The target is a STAS/SEC14 domain-containing protein from Chloroherpeton thalassium, and the binder is a nanobody.

Target sequence: MNSKYLMSENNQPETRFNITPDEKHLYLQIRVFQPITNDLVIHLVRAIVQTSRSHKLQKQLLDLRGIKQLQKSYQLYDPIHHGLMNFRALFKFQIAIVVSPSETPPDFIQTIFVKNGMNIKLFEDEAEALTWLDINS

Starting nanobody: DVQLVESGGGVVQPGGSLRLSCVASGYPVSSFSMGWYRQAPGKEREKVAHIYITGSISYADSAKGRFTISRDESKNTVYLQMNSLRPEDTAAYYCRAFLSDRYKVYWGQGTLVTVSS

The predicted pose of the binder on its target:
């Protein structure tokens, strides 16, 4: 049982997402269960950075397949543009994002992360994502 | 450039069968996360069946047991075999493909399926 509880700002167990290392300790498995909001993004990024440092893992599989209406437009706050340190730490990571098939890819991923030069790629197939992360297939 | 061309639609009686084809060009079909969607008049477009790059398959509940998606790499084609058709299967059927390397979804122009008594 290597999973640790993530705590919110109010010291309550985090329920919006889960971050665990894989069984072979090669990458972080990140699952999100609620719609993407600015508040969720800020807390998720902080948790990713903390967990990545704790386990010394820089490869991440971000699983967004559990989110309804992921492709809806949101006016997301751009923390990179506003200079928040936690978002700059993401430049050290390789992040594969897995989404369910839909009419269009989520625009916010391309707008905020890919266009800012982060090592992030979008997949609809988990096995393809793991191959891109250079994890054994 | 990537193009998807559907064929095989038509008019059929309830209980009948149709086979839809989606021929891809520009990339090998094995490089796409691909599927079939449909849109009946006055309704939102909905997923019917999907075949992942690994060959894993997912069906909507309305299609399970009656429809089969398959991929033929030698013909660069994805098929939807539709059996035991019902009037509620009447819709325009669209082939849809996603390509990670281009961060892009591609659609065919659709093929009409009409199931009427």

The site runs from target P101 through a loop and a helix, then along a strand, K121 to F123, to the acidic E124, D125 and E128. Numbering is sequential along each chain, not an antibody scheme. All structures and effects on binding here are computed, not measured. Each variant is compared with the parent, the best design so far. Substitutions are always in the binder, and the residues they touch are the target's.

In CDR3, R96 forms a salt bridge with target E124 and contacts P101 and S102, while Y103 lies against P105, Q110 and L122. What does R96E+Y103V do to the strength of the complex? It weakens it greatly in the prediction, leaving no reliable pose. An acid facing E124 could turn attraction into repulsion, though the two substitutions cannot be separated.

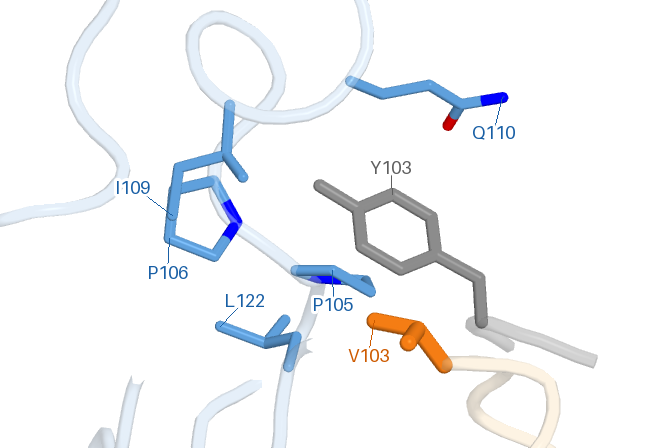
Y103V overlaid on the parent's pose near target P105, Q110 and L122, with the old side chain gray, the new one orange and target residues blue. These views use one predicted model apiece and draw its polar contacts as dashes; a bond that most other predictions lack is treated as absent in the text.

S33, in CDR1, hydrogen-bonds to target E124, and Y103 does so to the backbone of P106 and Q110. Does S33Q+Y103F weaken or strengthen predicted binding? It weakens it sharply, and the nanobody finds no settled position. Glutamine may be too long for the space beside E124, and the tyrosine hydroxyl is gone too.

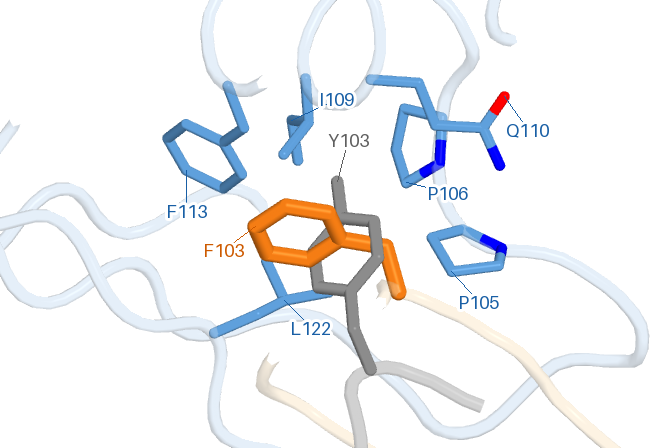
Y103F beside target P105, P106, Q110 and L122.

F98, in CDR3, rests on target L122, F123 and E124, with Y103 also touching L122. Would you expect F98D+Y103D to loosen the binder's hold? Yes, the modelled hold loosens drastically, with no trustworthy pose. Aspartate at 98 plausibly suits neither the hydrophobic residues nor the acidic E124.

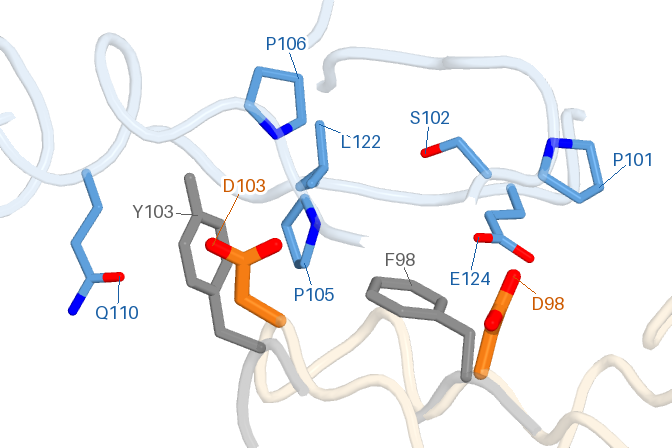
F98D+Y103D overlaid on the parent's pose near target P105, Q110, L122 and E124.

R96 and F98 both meet target E124, one by charge and one by packing. Which direction does predicted binding move with R96Y+F98P? Steeply downward, and the docking becomes uncertain. Tyrosine cannot form the salt bridge, and proline probably covers the strand poorly.

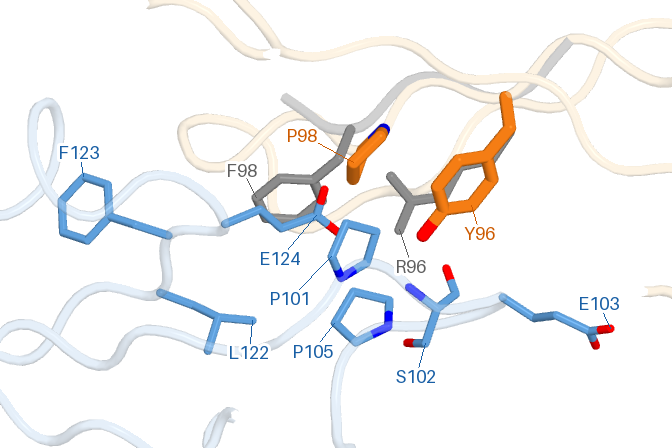
R96Y+F98P overlaid on the parent's pose near target P101, L122, F123 and E124.

Y52, in CDR2, lies against target P101, E124 and D125, while F98 covers the strand. If you tried Y52L+F98L, what would you anticipate? A large predicted decline, without a credible pose. Leucine is still hydrophobic, so the flat shape of one or both rings may matter.

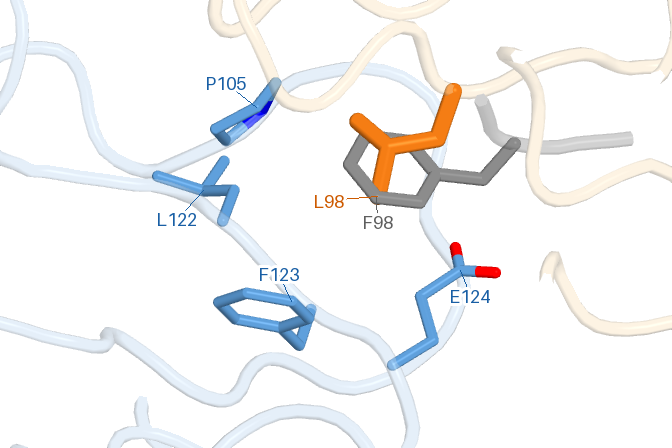
F98L beside target L122, F123 and E124.

I53, in CDR2, packs against target D125 and bonds to it through its backbone. S100, in CDR3, touches F123 and hydrogen-bonds to the L122 backbone. What does I53V+S100P do to the complex? It is predicted to weaken it severely, with no dependable pose. Proline, which restricts the loop's shape, is the likelier cause.

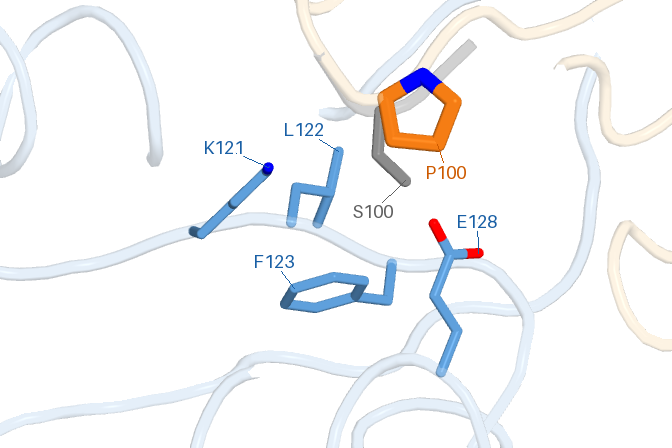
S100P beside target K121, L122 and F123.

T54, in CDR2, only grazes target D125 and A127, while V105, in CDR3, packs against E103 and P105. Does T54S+V105T weaken or strengthen binding? Neither; the prediction is steady, and the parent stays. S54 gains hydrogen bonds to D125 while T105 makes only faint contact, so a gain and a loss may cancel.

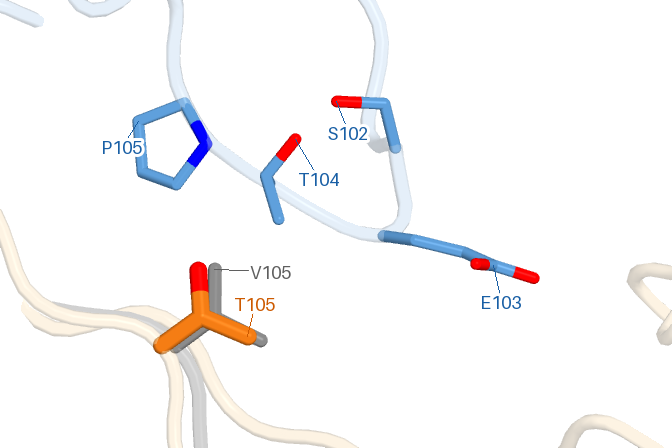
V105T beside target E103, T104 and P105.

F98 and S100 both lie along target L122 and F123. Would you expect F98K+S100Y to loosen the hold? Yes, the computed hold loosens greatly, and no clear pose emerges. Lysine likely replaces the ring's packing poorly, and tyrosine may crowd the strand.

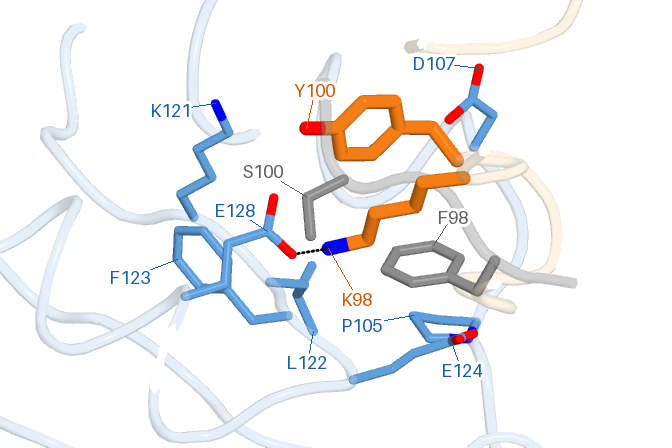
F98K+S100Y near target K121, L122, F123 and E124.

S31, in CDR1, has no steady contact, and I53 sits against target D125. Which direction does binding move with S31R+I53V? Upward in the prediction, and this variant becomes the parent. R31 just reaches target E128, V53 packs against it, and T54 gains a hydrogen bond to D125. A positive charge plausibly suits this acidic edge, though credit is shared. Valine at 53 is evidently tolerable, which points further to proline in I53V+S100P.

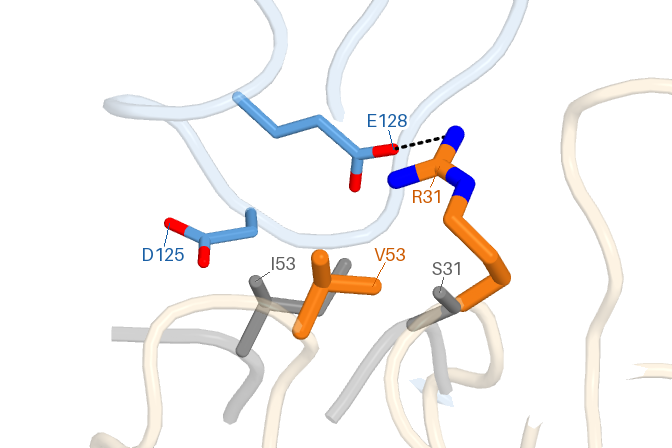
S31R+I53V beside target D125 and E128.

S100 still bonds to the target's L122 backbone, and V105 now touches E103, T104 and P105. What would you anticipate from S100Y+V105H? A steep predicted decline, with the docking unresolved. Both side chains grow, and this second setback involving Y100 suggests limited room there.

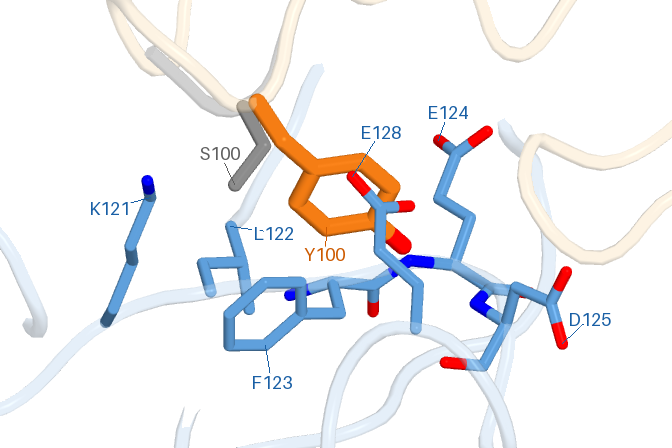
S100Y overlaid on the parent's pose near target K121, L122 and F123.

S33 and R96 converge on target E124. What does S33W+R96Y do to the strength of the complex? It weakens it greatly in the model, which offers no convincing pose. Bulky rings probably cannot reproduce the hydrogen bond and salt bridge around that carboxylate.

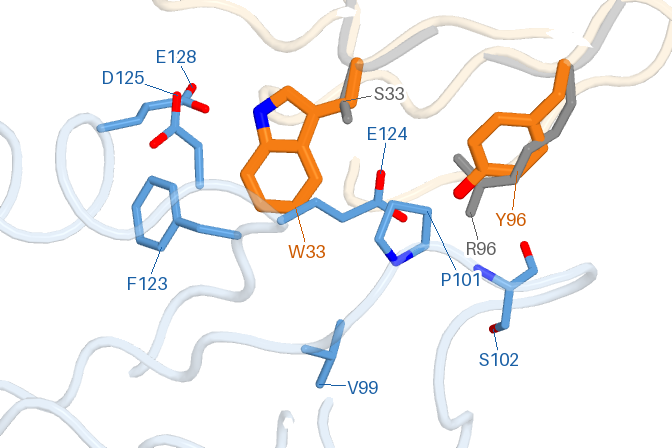
S33W+R96Y overlaid on the parent's pose near target P101, S102 and E124.

T54 now bonds to target D125 and touches A127. Y103 spreads over Q110, V114, K121 and L122 and bonds to the I120 backbone. Does T54S+Y103D weaken or strengthen predicted binding? It strengthens it, giving a new parent. S54 bonds to D125 through both backbone and side chain, but D103 keeps only Q110, so the contacts do not fully explain the gain. The tyrosine is dispensable here, suggesting that its partner substitutions drove the earlier losses.

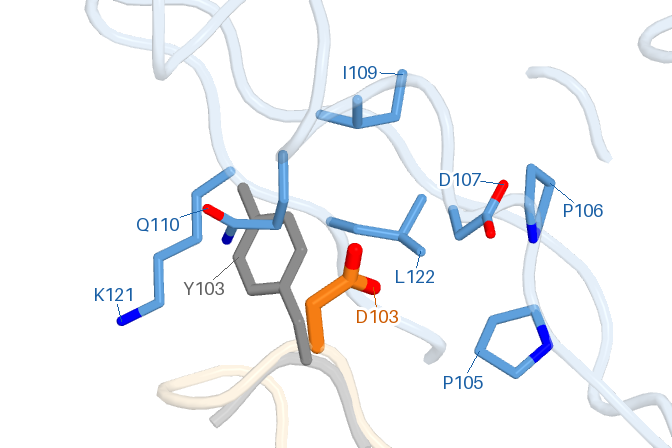
Y103D near target P105, Q110, K121 and L122.

S54 hydrogen-bonds to target D125, and D101, in CDR3, forms a salt bridge with K121. Would you expect S54D+D101N to loosen the hold? Yes, markedly, according to the prediction. D54 keeps the backbone bond but places a negative charge beside D125, N101 scarcely reaches K121, and F98 loses L122. Repulsion is a likely contributor, though it is not isolated.

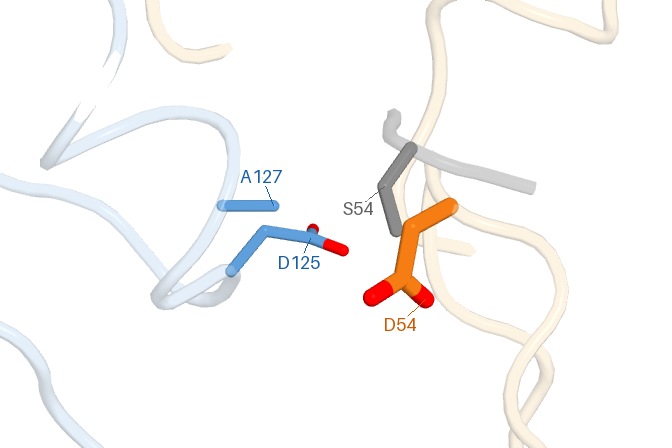
S54D beside target D125 and A127.

H50, in CDR2, shares target P101 with Y52, which also touches E124 and D125. Which direction does computed binding move with H50F+Y52I? Downward. F50 keeps P101, but I52 touches only D125, R96 stops packing on P101, and D101 loses its salt bridge. A branched side chain seems unable to span what the ring did.

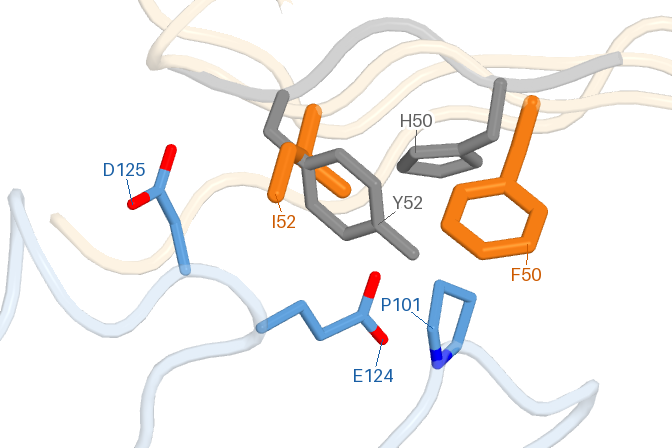
H50F+Y52I beside target P101, E124 and D125.

Y52 spans that same patch, while S54 bonds to target D125. If you tried Y52F+S54K, what would you anticipate? Essentially no predicted change, so the parent stays. F52 keeps the tyrosine's partners, suggesting that the ring matters more than the hydroxyl. K54 trades the D125 bonds for packing against A127 and E128.

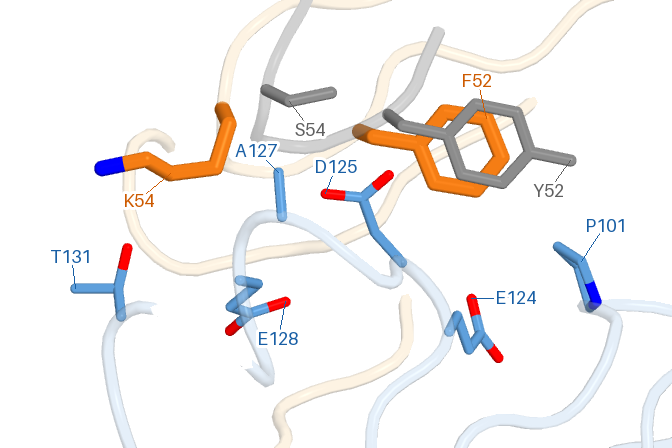
Y52F+S54K near target P101, E124, D125, A127 and E128.

R96 still pairs with target E124, and F98 still covers the strand. What does R96I+F98Q do to the complex? It is predicted to weaken it badly, leaving the pose undetermined. Removing both the charge and the ring probably strips the center of the interface.

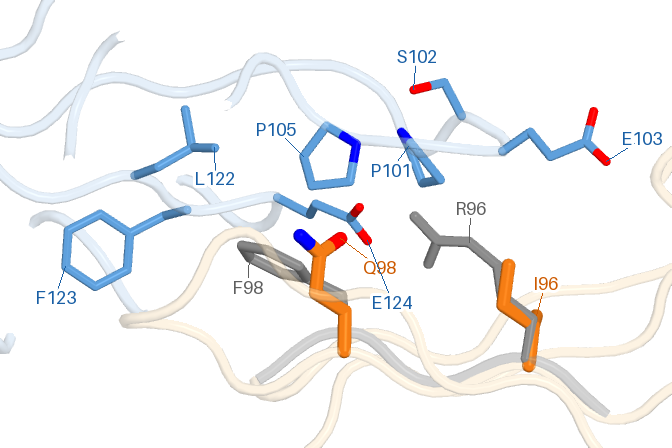
R96I+F98Q overlaid on the parent's pose near target P101, L122, F123 and E124.

S100 now packs against target F123, and D103 against Q110. Does S100G+D103Q weaken or strengthen predicted binding? It strengthens it, and the variant is kept. G100 only brushes K121, while Q103 packs against K121 and L122 and bonds to the L122 backbone. Framework Y37 gains a bond to the target's S102 backbone and F98 reaches T104, although D101 loses its salt bridge. Glycine may let the loop resettle so that glutamine reaches the strand.

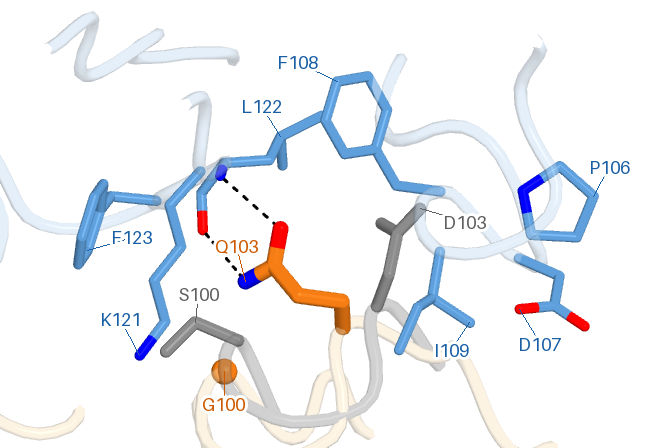
S100G+D103Q near target K121, L122 and F123.

That variant is the best overall. It carries S31R+I53V+T54S+S100G+Y103Q and is predicted to bind far better than the start, with a confidently modelled interface in which R31 forms a salt bridge with target E128.

Final nanobody: DVQLVESGGGVVQPGGSLRLSCVASGYPVSRFSMGWYRQAPGKEREKVAHIYVSGSISYADSAKGRFTISRDESKNTVYLQMNSLRPEDTAAYYCRAFLGDRQKVYWGQGTLVTVSS

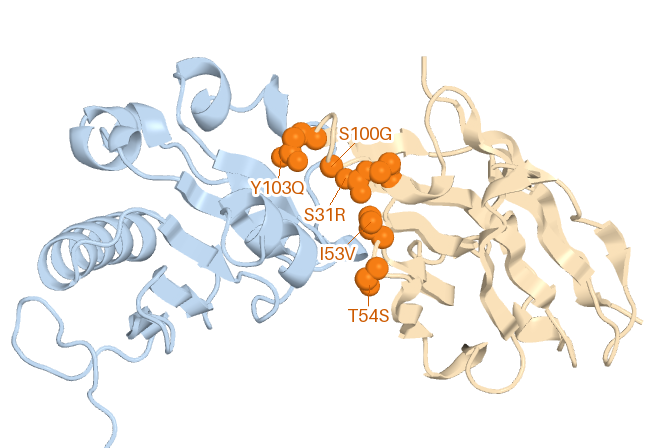
The final complex, with the target pale blue, the binder pale orange and side chains that differ from the start as orange spheres.

So what does this target want? Substitutions came in pairs, so each position's role is an inference. The predictions favor arginine at binder position 96 and a small serine at 33, both meeting target E124, with phenylalanine at 98 over L122 and F123 and an aromatic ring at 52 across P101, E124 and D125. At the acidic edge they favor arginine at 31 and valine at 53 facing E128, and serine at 54 beside D125. Along the strand they favor glycine at 100 together with glutamine at 103. They disfavor acids facing E124 or D125, bulk at 33 or 100, proline at 100, and losing the ring at 52 or 98.